Biochemist: The target is an AraC family transcriptional regulator from Bacillaceae, possibly a single domain of it.

Target sequence: MTEHFAENLTIQQAANEVNFSPTYFSRIFKKETGHSFISYLTFVRIQKAVWLLRHTDQTIEKIAFEQGFNTPNYFSTIFKKVVGLSPSEYRATKEIIFI

Starting minibinder: SPEIAARRAFFKQFFLPGQTDSQAVKKQIIENLKKLGEKFPSLREQVAIAVKPYKIEVKLRKIVSKALGGNEEKVRGFFRMLRQ

The predicted pose of the binder on its target:
Amino acid sequence: MTEHFAENLTIQQAANEVNFSPTYFSRIFKKETGHSFISYLTFVRIQKAVWLLRHTDQTIEKIAFEQGFNTPNYFSTIFKKVVGLSPSEYRATKEIIFI
Amino acid sequence: SPEIAARRAFFKQFFLPGQTDSQAVKKQIIENLKKLGEKFPSLREQVAIAVKPYKIEVKLRKIVSKALGGNEEKVRGFFRMLRQ
């Protein structure tokens, strides 16, 4: 639990919105999209983290916890995989990369 | 510099603020990202990763719409909940 964000609550909420069980929702999600729901949430959370790094002064640790990651180290690893830069590298290059 | 321009174009497509329900907009973002990977080989891995959430959402919207009887307000609410 400490290595992941709070995906169980979001899975339950998503399944409830479409009147599916969480087990059925997870299965049909994977079947139809080819990806796990957790994998999808990870991308969505990283997208929001990019915005927060650009538009706020929040610490990397606070952003990681707000996006549901249990540790800043795991967040930074996933962020770099998706973005190509660590969170601190991304923030430091604002005038070179950002509009 | 061409590398800086490539990174700016990538971040513009993938990391734009805001949410959209539009399948047409999501498909356009996918196409724009694929074109960037073709133009800038150094971005191919990041592009492949970046298109995944949009491809997923295109397919997911069909599932959600069918489950909610085509109620567009409820479908939009579902995606807003996921992006909070």

Structural biologist: All structures and binding changes here are computed predictions, not laboratory measurements.

Biochemist: Is complex formation favoured or disfavoured by Phe78Pro in the binder?

Structural biologist: Strongly disfavoured, by prediction. Phe78, in the binder's fourth helix, covers the target's Ala14, Glu17, Val18 and Phe25; proline reaches only Glu17. It probably both uncovers a hydrophobic patch and distorts the helix.

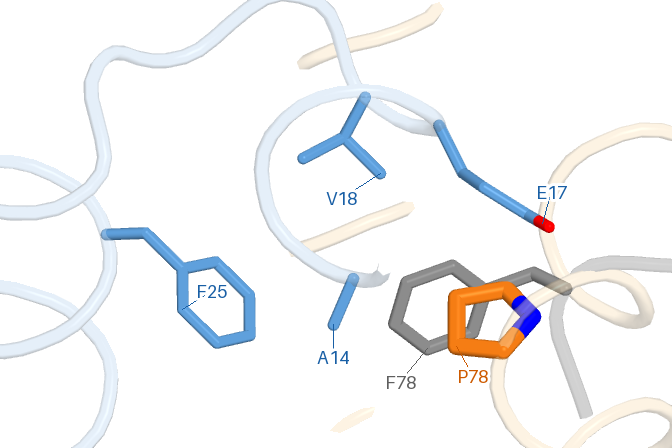
Phe78Pro, with the old side chain gray, the new one orange, and target Ala14, Glu17, Val18 and Phe25 blue. Each close-up shows one of several predicted models, with close polar atoms joined by dashes; the description keeps to bonds found in a majority of the models.

Biochemist: Is binding impaired by Arg83Phe?

Structural biologist: No, it's predicted to be preserved. The ring settles against target Val44, which arginine only grazes, but binder Glu57 loses its hydrogen bond to target Tyr40. Gains and losses may cancel.

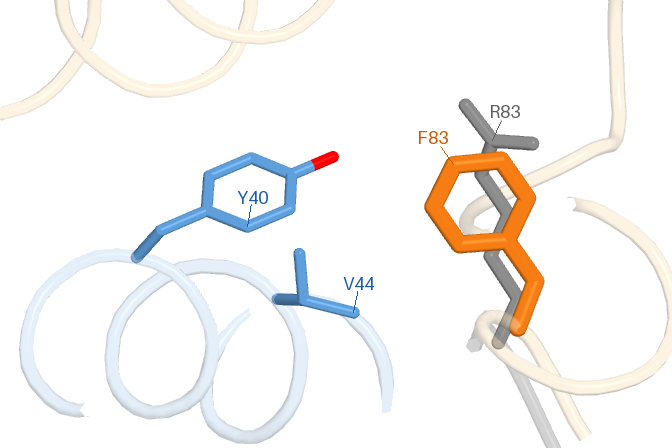
Arg83Phe with target Tyr40 and Val44.

Biochemist: Is binding diminished in the Gln46Arg/Pro53Ala/Arg83Thr variant?

Structural biologist: No, it is undiminished in the model. In the third helix, Arg46 extends its reach from target Gly84 to Val82 and Val83, while Ala53 keeps target Phe43 but loses Tyr40. Thr83's backbone hydrogen-bonds to target Lys48.

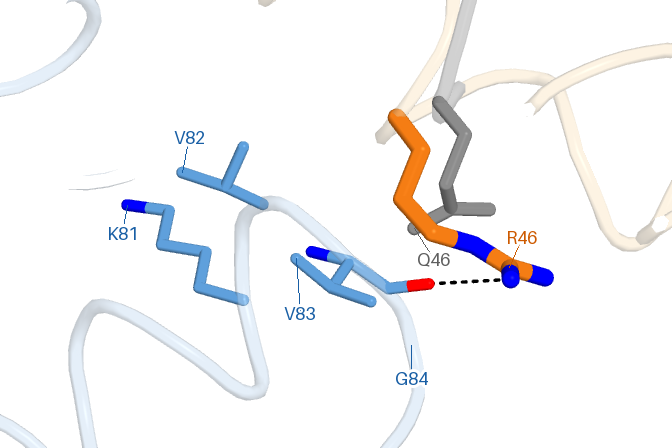
Gln46Arg with target Lys81, Val82, Val83 and Gly84.

Biochemist: How does Ile4Leu/Ile56Thr/Ala67Phe alter the interaction?

Structural biologist: The predicted interaction is greatly diminished. Leu4 retains target Ile96. Thr56 loses target His35 and puts a polar group beside Phe29 and Tyr40, while Phe67 brings bulk to target Val18 and Phe20, where alanine already fits. Either could hurt, but they aren't separated.

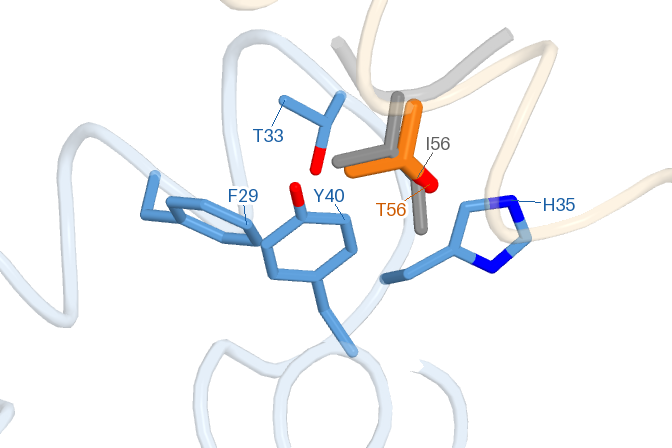
Ile56Thr with target Phe29, Thr33, His35 and Tyr40.

Biochemist: Any binding penalty from Phe79Val?

Structural biologist: None predicted, and no bonus either. Both side chains merely brush target Tyr40, so the ring seems dispensable at the interface.

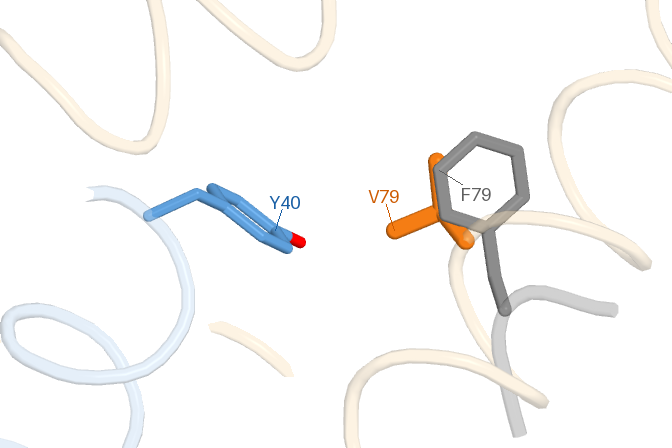
Phe79Val with target Tyr40.

Biochemist: Would Ile4Val compromise the binder's hold?

Structural biologist: Unlikely; the modelled hold stays about the same. Isoleucine, early in the first helix, rests on target Ile96; valine only skims Glu95. Binder Phe11 picks up Ile96, perhaps compensating.

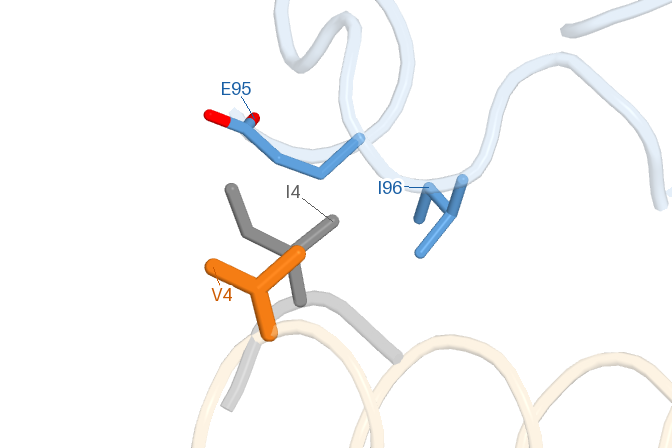
Ile4Val with target Glu95 and Ile96.

Biochemist: Is complex formation favoured or disfavoured by Ile4Lys/Phe15Glu/Lys52Gln?

Structural biologist: Neither; the prediction hardly moves. Lys4 has no lasting contact, and Glu15 gives up phenylalanine's packing against target Gln47 and Val50. Gln52 adds a hydrogen bond to target His35, and binder Phe14 takes over Val50, which may offset the losses.

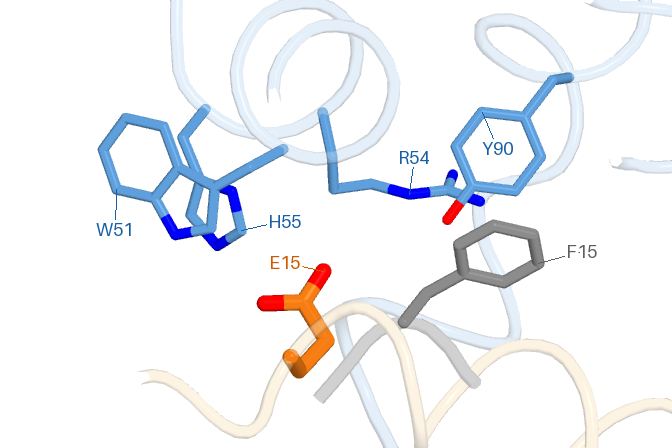
Phe15Glu with target Trp51, Arg54, His55 and Tyr90, the old binder overlaid on the new pose.

Biochemist: Is binding impaired by Arg8Lys?

Structural biologist: No, it's computed to be preserved. Lysine loses arginine's hydrogen bond to the backbone of target Ile96 and finds no stable partner, suggesting that bond contributes little.

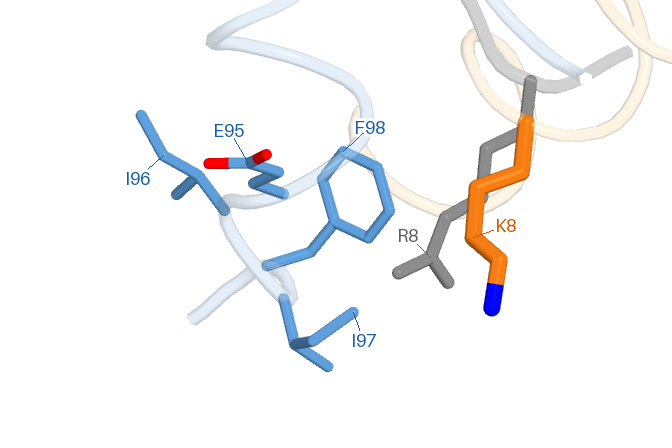
Arg8Lys with target Glu95, Ile96, Ile97 and Phe98.

Biochemist: Is binding diminished in the Val64Thr variant?

Structural biologist: No, predicted binding is undiminished. Threonine loosens the third helix's contact with target Val18, but it is about valine's size, which may be enough.

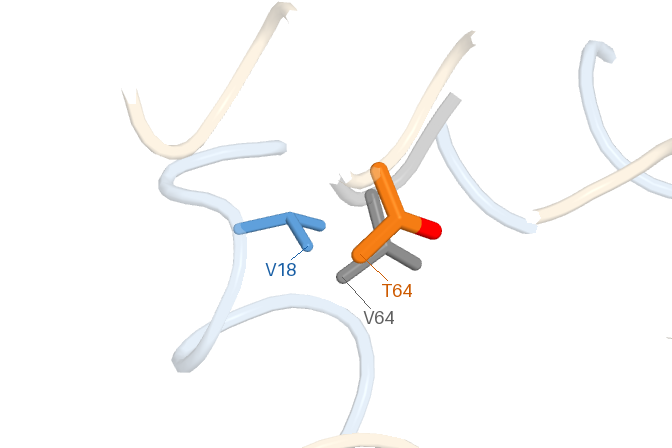
Val64Thr with target Val18.

Biochemist: How does Gln84Glu alter the interaction?

Structural biologist: It leaves the modelled interaction essentially unaltered. The binder's last residue keeps its backbone hydrogen bond to target Lys48 and drops the one to Arg45. The added charge brings no evident benefit.

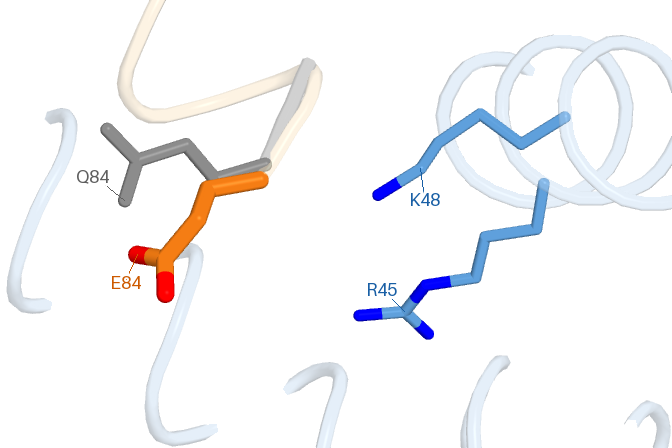
Gln84Glu with target Arg45 and Lys48.

Biochemist: Any binding penalty from Pro17Phe?

Structural biologist: None expected, nor any bonus. Proline has no consistent target contact, and phenylalanine just grazes target Gln47. Binder Phe11 and Phe14 gain hydrophobic contacts, but binder Tyr54 loses its hydrogen bond to Gln47.

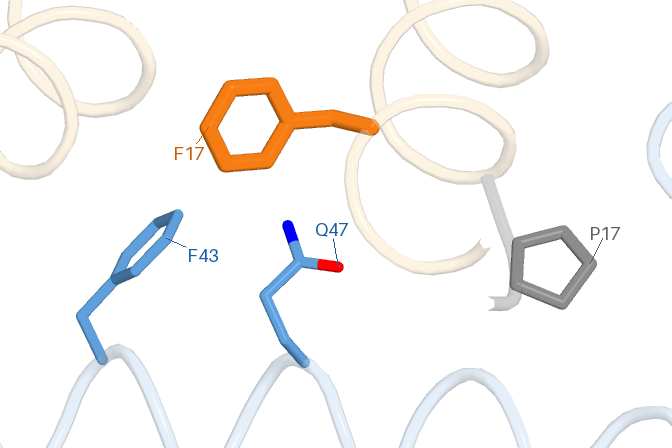
Pro17Phe with target Phe43 and Gln47, the old binder overlaid on the new pose.

Biochemist: Would Val64Tyr compromise the hold?

Structural biologist: Yes, severely, the model suggests. Tyrosine keeps target Val18 and reaches Phe25, but binder Ala67 loses target Phe20 and binder Phe78 loses Val18. Since threonine is tolerated here, bulk displacing the neighbours is the likely problem.

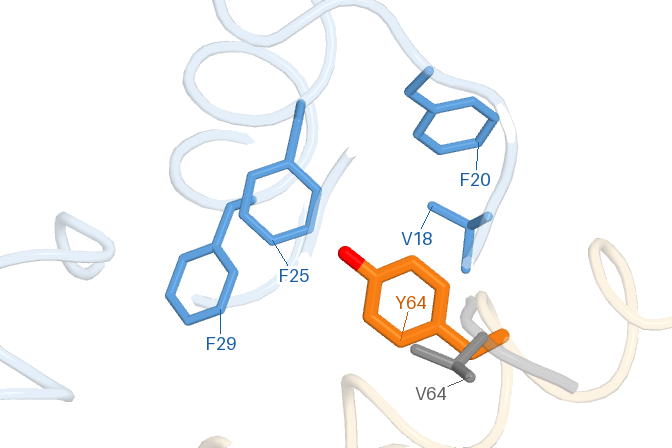
Val64Tyr with target Val18, Phe20, Phe25 and Phe29.

Biochemist: Is complex formation favoured or disfavoured by Leu60Phe?

Structural biologist: Favoured, by prediction, and this becomes the baseline. Leucine, in the third helix, meets only target Phe29; phenylalanine also reaches Phe25, Ile28 and Thr33. Binder Ile63 gains target Phe20 and Ile28 too. The ring appears to fill an aromatic hollow that leucine leaves partly empty.

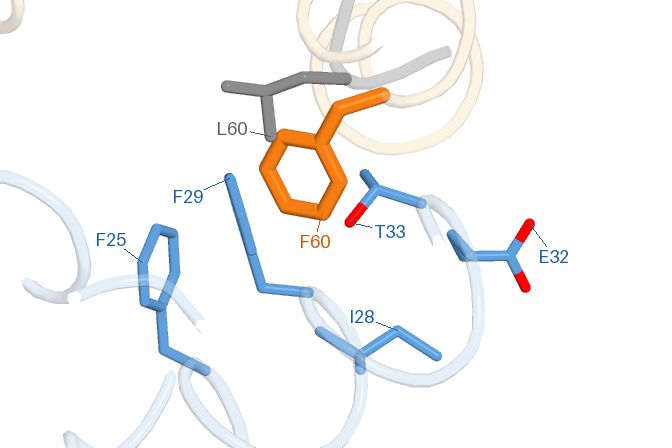
Leu60Phe with target Phe25, Ile28, Phe29, Glu32 and Thr33.

Biochemist: Is binding impaired by Ile49Met/Phe60Tyr/Ala67Val on that baseline?

Structural biologist: Yes, it's predicted to be badly impaired. The model can't place the binder reliably, so new contacts can't explain it. In the baseline, Ile49 sits against target Phe43, Lys81 and Val82, Phe60 in its hollow, and Ala67 against target Val18 and Phe20. A buried hydroxyl or crowding could be responsible, but no change is isolated.

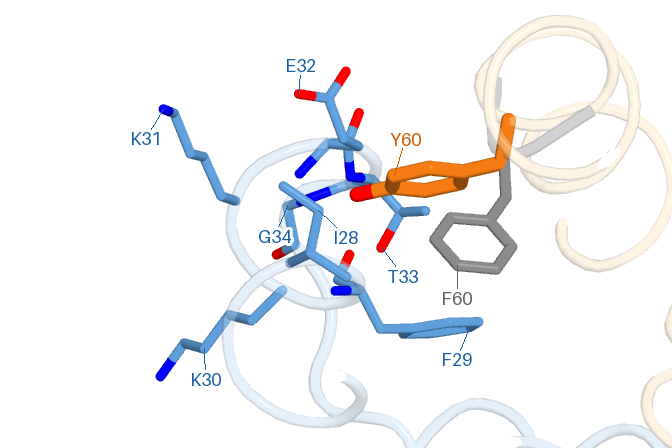
Phe60Tyr with target Ile28, Phe29, Glu32 and Thr33, the variant overlaid on the earlier pose.

Biochemist: Is binding diminished in the Arg8Asn/Val25Glu/Pro53Phe variant?

Structural biologist: No; predicted binding is enhanced, and all three changes join Phe60 in the baseline. Arg8 by now only skims the target's tail, whereas Asn8 hydrogen-bonds to the backbone of Glu95 and Ile97. Position 25, in the second helix, has no regular target contact either way. Phe53 keeps proline's partners, target Tyr40 and Phe43, and adds Val44 and Gln47. Aromatic packing and removing a helical proline could help, as could the new bonds, but the credit can't be divided.

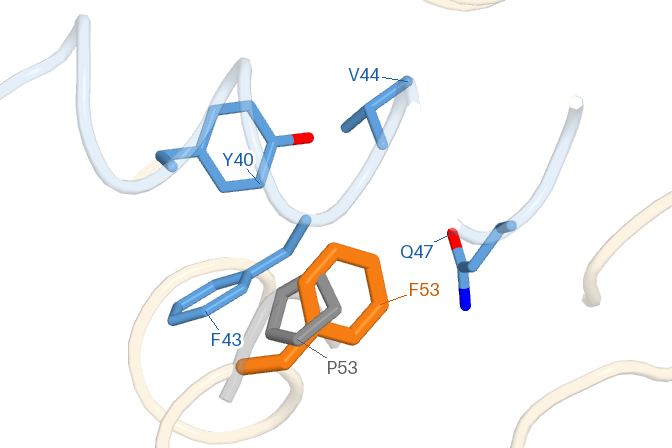
Pro53Phe with target Tyr40, Phe43, Val44 and Gln47.

Biochemist: How does Met81Phe alter the interaction?

Structural biologist: The computed interaction is about the same. This fourth-helix position swaps target Glu17 for Gln13, both polar partners that probably offer a ring little.

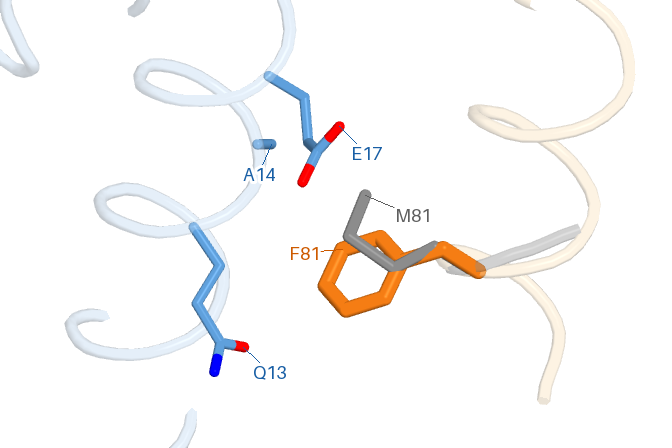
Met81Phe with target Gln13, Ala14 and Glu17.

Biochemist: Any binding penalty from Arg76Leu?

Structural biologist: None in the prediction, and no bonus. Neither side chain steadily engages the target, which probably explains it.

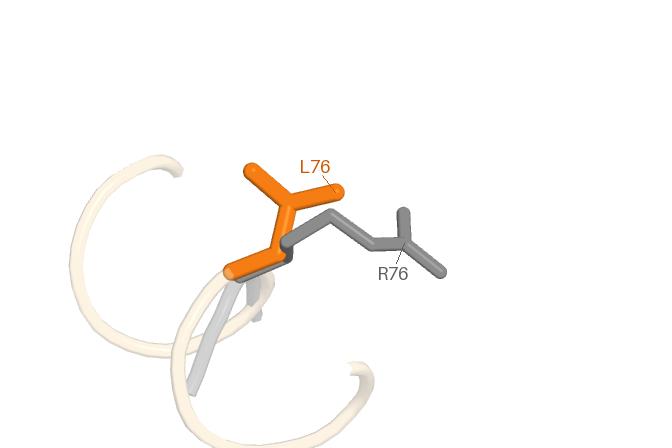
Arg76Leu, with no target residue close enough to draw.

Biochemist: Would Pro17Leu compromise the hold?

Structural biologist: Unlikely; the hold is predicted to tighten, so the change stays. In this baseline proline touches target Ile99, while leucine only brushes Gln47. Binder Phe10, Phe11 and Phe14 gain target Val83, Leu85 and Phe43 respectively, though Phe14 and Phe15 lose some other contacts. Leucine may let the first helix reseat. Yet phenylalanine here gives no gain on the starting design, so losing proline may not be sufficient.

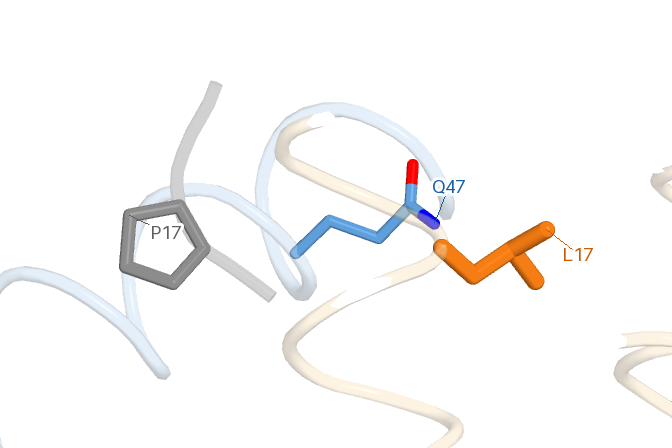
Pro17Leu with target Gln47, the old binder overlaid on the new pose.

Biochemist: Which design is best overall?

Structural biologist: That one, carrying Arg8Asn/Pro17Leu/Val25Glu/Pro53Phe/Leu60Phe. It is predicted to bind far better than the start, with a confidently modelled interface.

Final sequence: SPEIAARNAFFKQFFLLGQTDSQAEKKQIIENLKKLGEKFPSLREQVAIAVKFYKIEVKFRKIVSKALGGNEEKVRGFFRMLRQ

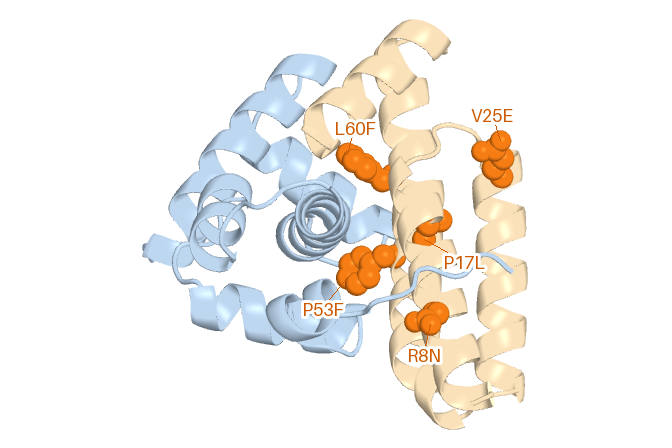
The final complex, with the target pale blue, the binder pale orange and the changed side chains as orange spheres.

Biochemist: What does this target want from a binder?

Structural biologist: The predictions favour broad hydrophobic coverage, with rings where there is room. The clearest cases are binder Phe60 against target Phe25, Phe29, Phe37 and Tyr40, and binder Phe78 over target Ala14 and Val18. Binder Ile49, Phe53 and Ile56 continue the surface around target Tyr40 and Phe43, though none is assessed alone. In the first helix, Phe10, Phe11 and Phe14 cover the target's Val82, Val83 and Leu85 region, apparently helped by leucine at 17.

The predictions favour keeping binder position 64 small, and probably 67 too. They disfavour proline at 78 and, less certainly because of accompanying changes, threonine at 56, methionine at 49 and tyrosine at 60. Binder positions 4, 76, 79, 81, 83 and 84 tolerate the changes tried, with no predicted gain.